Nanobody variants against a molybdopterin synthase subunit

The target is the catalytic subunit of molybdopterin synthase from Acinetobacter, an enzyme that helps make the molybdenum cofactor. The site combines its N-terminal stretch with nearby helices, loops and a strand, mixing charged and hydrophobic side chains.

Target sequence: MNQNKTQLKQFKRVQNNPLLQEFFDDIQSFPECGGIAVFMGTVRNHHNGKQVKSLQYTAYVPLAEKLIRQIEIEVQKKFGVSYIRVVHRVGLLEIGEMAIIAICYAPHRKEAFAACEEAVERVKHEAPIWKLEFYMDGSSQHVEGCCIRTD

Starting nanobody, 124 residues: QVQLQESGGGLVQAGGSLRLSCAASGRTFRIEYMGWFRQAPGKEREFVAAVDLEDDSTYYADSVKGRFTISRDNAKNTVFLQMNSLKPEDTAVYYCAGSFRLLIDFNPEKYNYWGKGTQVTVSS

A model of the two together, with the target as the first chain:
Amino acid sequence: MNQNKTQLKQFKRVQNNPLLQEFFDDIQSFPECGGIAVFMGTVRNHHNGKQVKSLQYTAYVPLAEKLIRQIEIEVQKKFGVSYIRVVHRVGLLEIGEMAIIAICYAPHRKEAFAACEEAVERVKHEAPIWKLEFYMDGSSQHVEGCCIRTD
Amino acid sequence: QVQLQESGGGLVQAGGSLRLSCAASGRTFRIEYMGWFRQAPGKEREFVAAVDLEDDSTYYADSVKGRFTISRDNAKNTVFLQMNSLKPEDTAVYYCAGSFRLLIDFNPEKYNYWGKGTQVTVSS
Repeated sequence: MNQNKTQLKQFKRVQNNPLLQEFFDDIQSFPECGGIAVFMGTVRNHHNGKQVKSLQYTAYVPLAEKLIRQIEIEVQKKFGVSYIRVVHRVGLLEIGEMAIIAICYAPHRKEAFAACEEAVERVKHEAPIWKLEFYMDGSSQHVEGCCIRTD
Repeated sequence: QVQLQESGGGLVQAGGSLRLSCAASGRTFRIEYMGWFRQAPGKEREFVAAVDLEDDSTYYADSVKGRFTISRDNAKNTVFLQMNSLKPEDTAVYYCAGSFRLLIDFNPEKYNYWGKGTQVTVSS
């Protein structure tokens, strides 16, 4: 008996599996749309003058899942787009691996780009996802999202 | 690569009950909501009921409210439609459907995945 069956609640907005191919399998499912916008955030080889070796992302997953979904709903309504999804990877990532993807289907390109941009910005600022950078010199540093700097 | 399989259809007398099941398999992690549509001969496919898989909210067509209940099992890979107080006008092929879009919609064009259907026949 196989107990590792598929689950109906299986779409994860926060996951440690590699991203990408699922988001492009259903392009024909949106005949009302003429615009698709995609953002892919990847691990860079440097930050603040240091050479990056790898990144560790961690998350408070239950809250991150809820907040990302709420952002998607609000952005979908605000821009009138047909589909928006943001997925953030967690775990240890190497240089060039994809940490975040956002995809938006909309009637036209203007709202697709706007919705995609706002969804990504809100996820990076609002979701409880933290980044630990490991550098080639052996040091490490926790890095907040670009806009969670306070005061 | 999502597959949906209905079961539980059949012949029942008016006033009776049936319970439909829909088993989902494959890449089900993308499904945001699942529901049931029905199609009588010569008519368009019409919405019956749906459940949001994230928050379990449910929606029903006016014609079935109070008589039909949509639910899902604890393993969350099967969705059910409990049909009580069945009427001859409920006779149709019932289709399970799933969507990866946000927010439940009554339009069948918004559903991405479809089962093959199961016949429900309600005799007078």

All structures and binding effects described here are computed, and none has been measured. Residues are numbered sequentially along each chain, not by an antibody scheme. Replacements are always in the binder, mostly in its CDR loops. Each variant is made from and compared with the template, the best design so far.

1. What happens when Phe100 in CDR3 changes to Asn? Prediction: The variant scores below the template. Phe100 rests against the target's Asp26, Ser29, Phe30 and Tyr83, whereas with Asn no reliable binding arrangement emerges. A small polar amide is probably a poor partner for this partly aromatic patch.

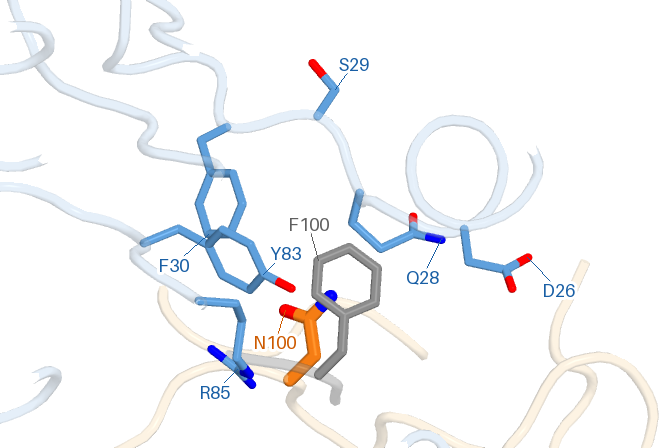
Phe100 to Asn, with the old side chain gray, the new one orange, and target residues including Asp26, Phe30 and Tyr83 blue. Each close-up shows one of several predicted models, with close polar atoms joined by dashes; a bond that most other predictions lack is treated as absent in the text.

2. How do Thr28 to Tyr and Arg30 to Tyr in CDR1 fare with Leu102 to Ile in CDR3? Prediction: The combination is computed to be strongly unfavorable. In the template, Thr28 hydrogen-bonds to the backbone of target Gln7, Arg30 forms a salt bridge with target Asp26, and Leu102 touches target Glu72 and Ile73. The variant cannot be placed with confidence, and no single replacement can be blamed.

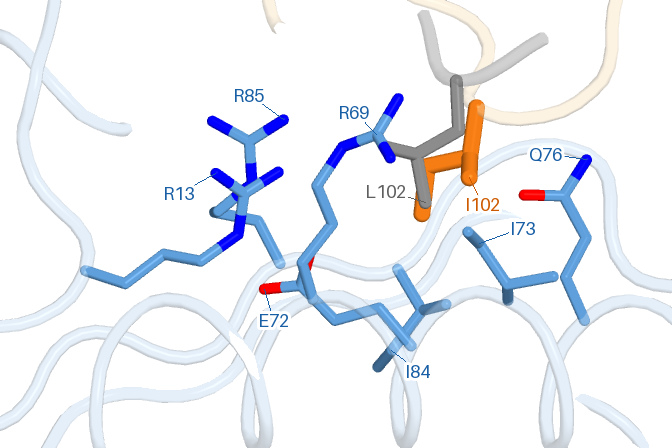
Leu102 to Ile, near target Arg69, Glu72 and Ile73.

3. What does Glu54 to Trp do in CDR2? Prediction: The variant is far superior by the score and becomes the template. Glu54 lies against target Arg69, while Trp contacts both Arg69 and Glu65. Its broad ring plausibly covers the carbon portions of these side chains, and it brings no negative charge near Glu65. The binder's CDR3 also gains contacts with target Arg69 and Arg85.

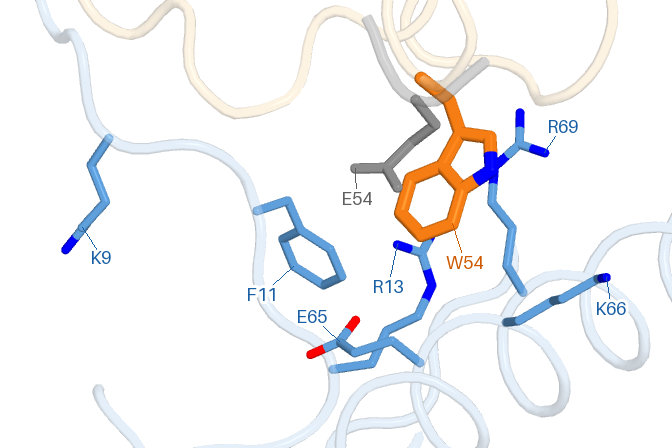
Glu54 to Trp, near target Glu65, Lys66 and Arg69.

4. What follows from Thr28 to Leu and Tyr33 to Phe in CDR1, plus Pro108 to Ala in CDR3? Prediction: The set is predicted to be helpful, and all of it is carried forward. Thr28 now only grazes target Gln7, but Leu lies along target Thr6, Gln7 and Leu8 and makes a backbone hydrogen bond with Lys5. Binder Phe29 also engages target Gln3 and Lys5. Positions 33 and 108 make no lasting contact before or after, which suggests a role for Leu28 without isolating it.

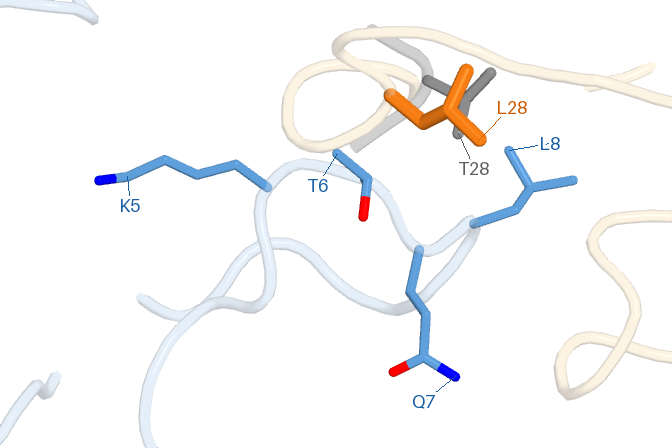
Thr28 to Leu, beside target Lys5, Thr6, Gln7 and Leu8.

5. How does Leu102 to Pro affect the design? Prediction: It scores far below the template. Leu102 contacts target Glu72, Ile73 and Arg85. Pro keeps Ile73 and picks up Arg69, including a hydrogen bond from its backbone, but loses the others. Its short ring may give too little cover here, or constrain CDR3 awkwardly.

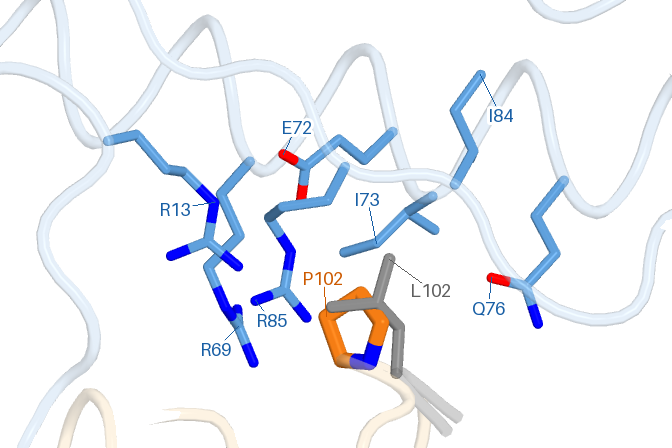
Leu102 to Pro, near target Arg69, Ile73 and Arg85.

6. What about Met34 to Tyr in CDR1 together with Leu102 to Glu? Prediction: The pair is computed to be very unfavorable. Tyr34 loses the contact Met makes with target Leu8. Glu102 forms salt bridges with target Arg13, Arg69 and Arg85, but sits near the like charge of Glu72. The binder shifts, and its Leu28 leaves target Lys5, Thr6 and Gln7. Either replacement could be responsible, and the new salt bridges do not compensate.

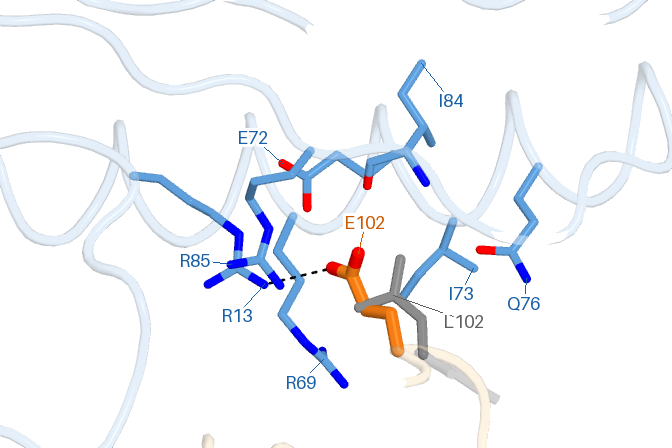
Leu102 to Glu, among target Arg13, Arg69, Glu72 and Arg85.

7. What is the effect of Phe100 to Leu? Prediction: This variant scores above the template and replaces it. Leu gives up target Ser29 but keeps Phe30, Tyr83 and the hydrogen bond from its backbone to Arg85. Binder Arg101 regains contact with target Phe30. Taken with the Asn variant, this suggests that the position needs a hydrophobic side chain, though not necessarily a ring.

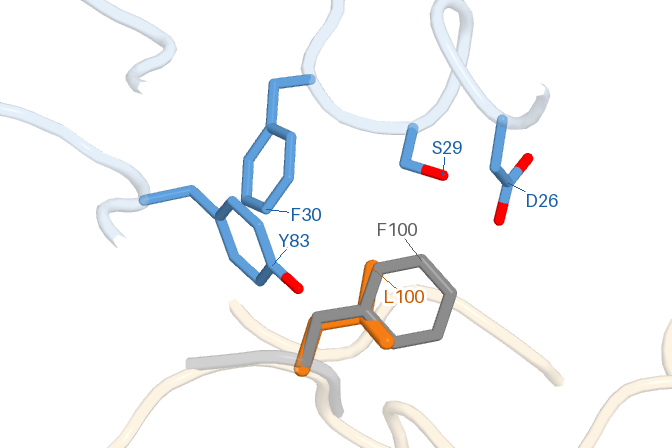
Phe100 to Leu, near target Ser29, Phe30 and Tyr83.

8. How does Gly26 to Trp in CDR1 combine with Arg101 to Gln and Leu103 to Asp in CDR3? Prediction: The result is far inferior by the score, with no trustworthy placement on the target. In the template, Gly26 skims target Lys5 and Thr6, Arg101 touches target Phe30 and pairs with target Glu32, and Leu103 meets target Ile73. Added bulk, a lost salt bridge or a charge beside Ile73 could each contribute.

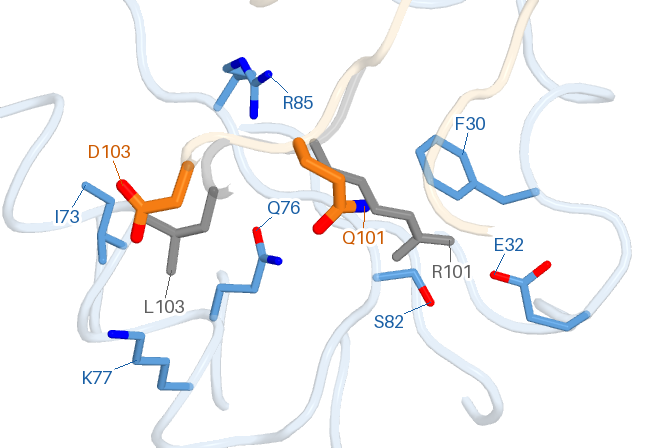
Arg101 to Gln and Leu103 to Asp, near target Phe30, Glu32 and Ile73.

9. What comes of Ile104 to Leu in CDR3? Prediction: The replacement is predicted to be harmless but brings no clear gain, so Ile stays. Neither side chain is in steady contact with the target, which fits the lack of effect.

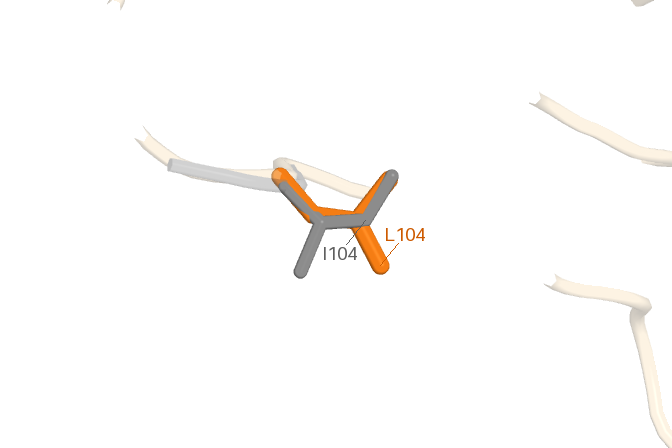
Ile104 to Leu, with no target residue near enough to be drawn.

10. Where do Arg30 to Met and Asn107 to Ser, in CDR1 and CDR3, leave the design? Prediction: The pair is computed to be favorable, and both enter the template. Met keeps Arg's contacts with target Phe11 and Phe23 and adds Glu22. The salt bridge from position 30 to target Asp26 disappears, but binder Arg27 forms one instead. A flexible nonpolar chain plausibly suits these aromatic rings. Position 107 has no stable contact either way, although its share is not tested separately.

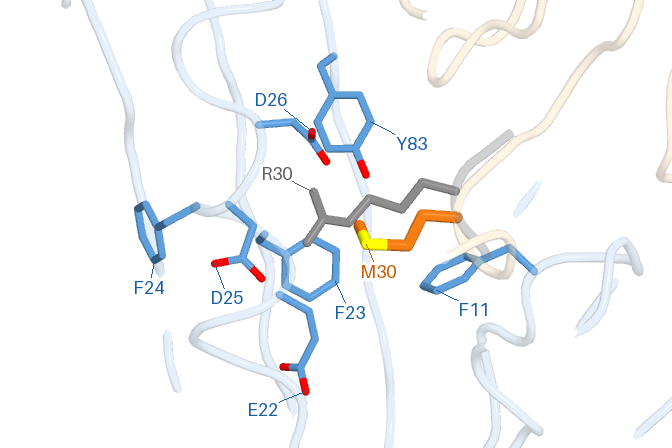
Arg30 to Met, near target Phe11, Glu22, Phe23 and Asp26.

11. What if Leu28 to Thr, Met30 to Arg and Phe33 to Tyr restore the starting CDR1? Prediction: The variant scores well below the template. Thr28 loses Leu's hold on target Lys5 through Leu8. Arg30 keeps Met's contacts and pairs with target Asp26, while binder Arg27 loses that pairing. Position 33 only brushes target Arg69 in both forms. The loss at position 28 is the likeliest cause, but the replacements come together.

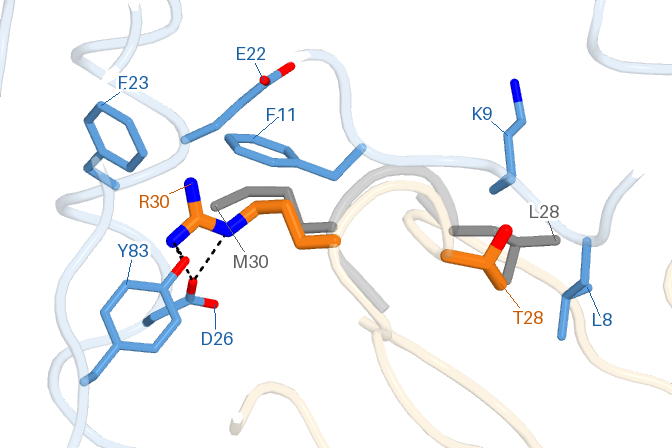
Met30 to Arg and Leu28 to Thr, near target Leu8, Phe11, Phe23 and Asp26.

12. How does Met30 to Ile compare? Prediction: It is inferior by the score. Ile loses target Phe11, Glu22 and Phe23, and has only fleeting contact with Asp26 and Arg85. Both Met and Arg reach those aromatic rings, so length and flexibility appear to matter, and hydrophobicity alone seems insufficient.

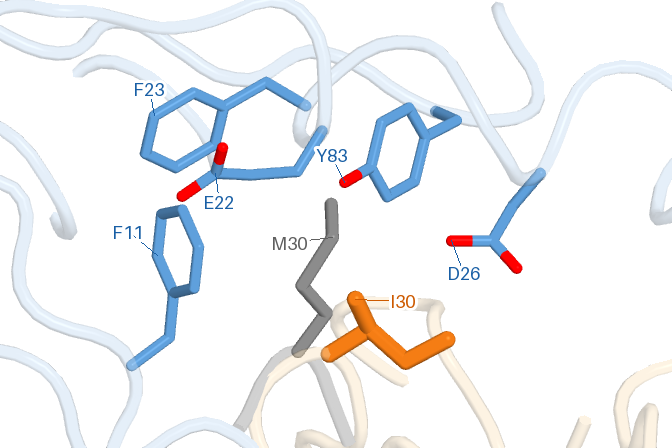
Met30 to Ile, near target Phe11, Glu22 and Phe23.

13. What results from Arg27 to Leu with Met34 to Trp, both in CDR1? Prediction: Together they are predicted to be very harmful. Leu27 cannot make Arg's salt bridges with target Asp25 and Asp26, and hardly reaches Asp25. Trp34 still meets target Leu8, as Met does, but binder Ile31 loses that contact. The missing charge is a plausible cause, and so is the added bulk.

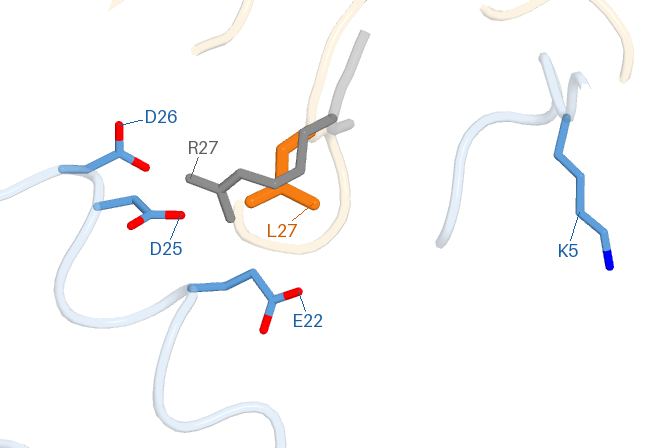
Arg27 to Leu, near target Glu22, Asp25 and Asp26.

14. What does Leu102 to Tyr do? Prediction: The variant scores about level with the template, and Leu stays. Tyr keeps target Ile73 and the hydrogen bond from its backbone to Gln76, while trading Glu72 and Arg85 for Arg69. Binder Ile104 gains target Gln76 and Lys77, but binder Arg27 loses its salt bridge with target Asp26. Gains and losses seem to cancel.

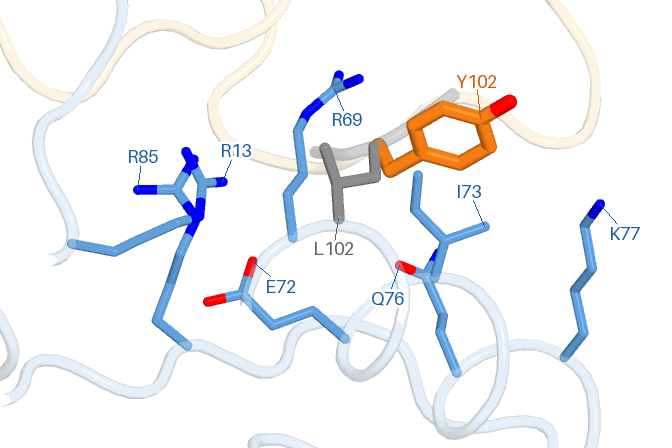
Leu102 to Tyr, near target Arg69, Ile73 and Gln76.

15. What is the effect of Leu28 to Thr alone? Prediction: It is computed to be strongly unfavorable. Thr retains only target Leu8, losing Thr6, Gln7 and the backbone hydrogen bond with Lys5. Binder Phe29 also lets go of target Gln3 and Lys5. This variant isolates position 28, and suggests that the larger nonpolar side chain helps hold the target's N-terminal stretch against CDR1.

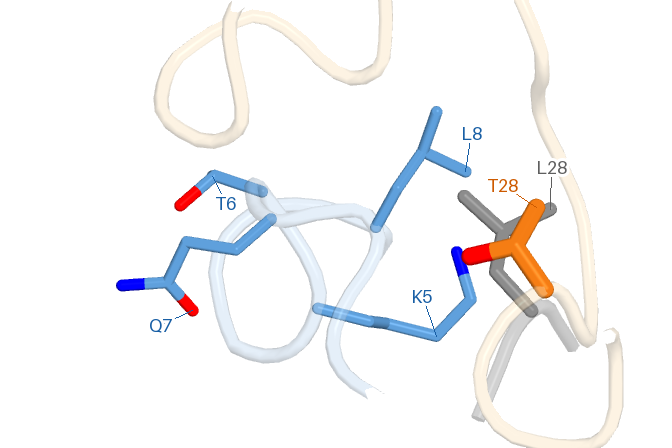
Leu28 to Thr, beside target Lys5, Thr6, Gln7 and Leu8.

16. How do Phe29 to Arg in CDR1 and Asn112 to Tyr in CDR3 perform? Prediction: The score puts the pair far below the template. Arg29 keeps target Lys5 and Leu19 and forms a salt bridge with Glu22, but loses Gln3 and Phe11. Tyr112 touches target Gln28 and Ser29 without Asn's hydrogen bond to the Ser29 backbone. Either loss may outweigh the new contacts.

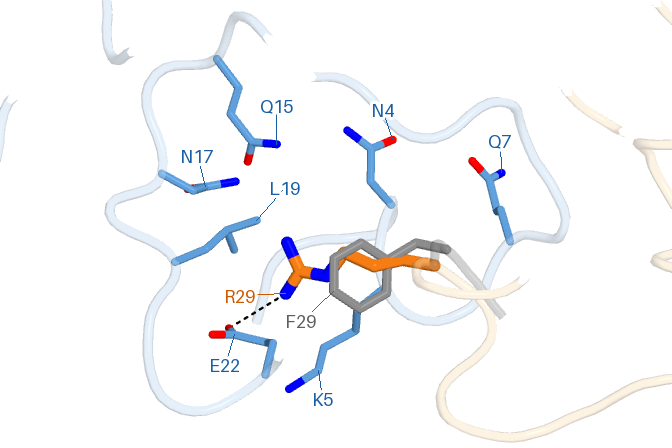
Phe29 to Arg, near target Lys5, Leu19 and Glu22.

17. What happens with Leu102 to Phe? Prediction: The replacement is computed to be roughly neutral, and the template is unchanged. Like Tyr, Phe keeps target Ile73 and Gln76 and exchanges Glu72 and Arg85 for Arg69. The similar outcomes suggest that a ring fits here and that Tyr's hydroxyl adds little.

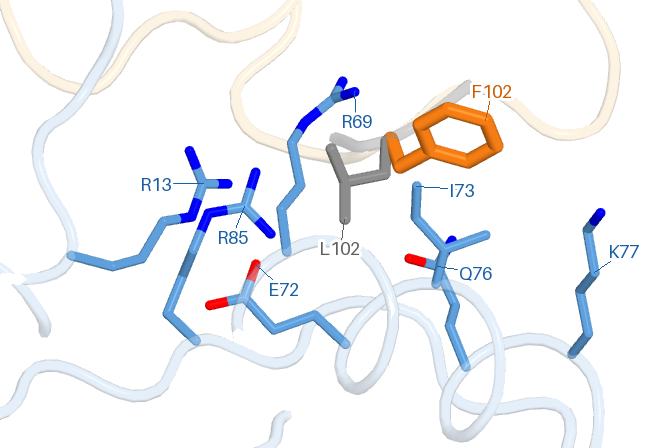
Leu102 to Phe, near target Arg69, Ile73 and Gln76.

The best design overall is variant 10, which scores far above the start and has a confidently predicted interface. It carries Thr28 to Leu, Arg30 to Met, Tyr33 to Phe, Glu54 to Trp, Phe100 to Leu, Asn107 to Ser and Pro108 to Ala.

Final sequence: QVQLQESGGGLVQAGGSLRLSCAASGRLFMIEFMGWFRQAPGKEREFVAAVDLWDDSTYYADSVKGRFTISRDNAKNTVFLQMNSLKPEDTAVYYCAGSLRLLIDFSAEKYNYWGKGTQVTVSS

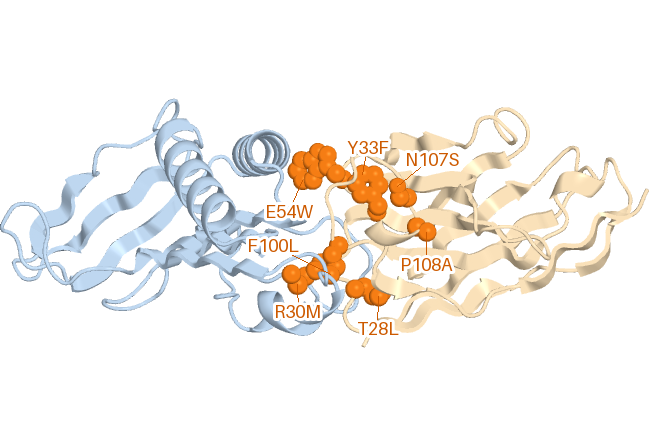
The whole final complex, with the target pale blue, the binder pale orange, and side chains that differ from the start as orange spheres.

The predictions favor well-fitted hydrophobic side chains at the main binder positions. Leu28 lines the target's N-terminal stretch, the long, flexible Met30 reaches target Phe11 and Phe23, and Trp54 covers target Glu65 through Arg69. Leu100 suits target Phe30, while Leu, Phe or Tyr at 102 serves about equally against target Ile73.

The modelled interface also keeps binder Phe29 against target Phe11 and Leu19, and binder Met34 against target Leu8. Salt bridges link binder Arg27 to target Asp25 and Asp26, binder Arg101 to target Glu32, and binder Glu32 and Asp52 to the target's arginines. These residues seem worth keeping, though none is tested alone.

The predictions argue against Thr at 28, Ile at 30, a return to Glu at 54, Asn at 100 and Pro at 102. Bulky rings at 34 and charges at 29, 102 or 103 are also suspect, but appear only in combined variants. A new salt bridge is not expected to guarantee tighter binding when close contacts are lost along with it.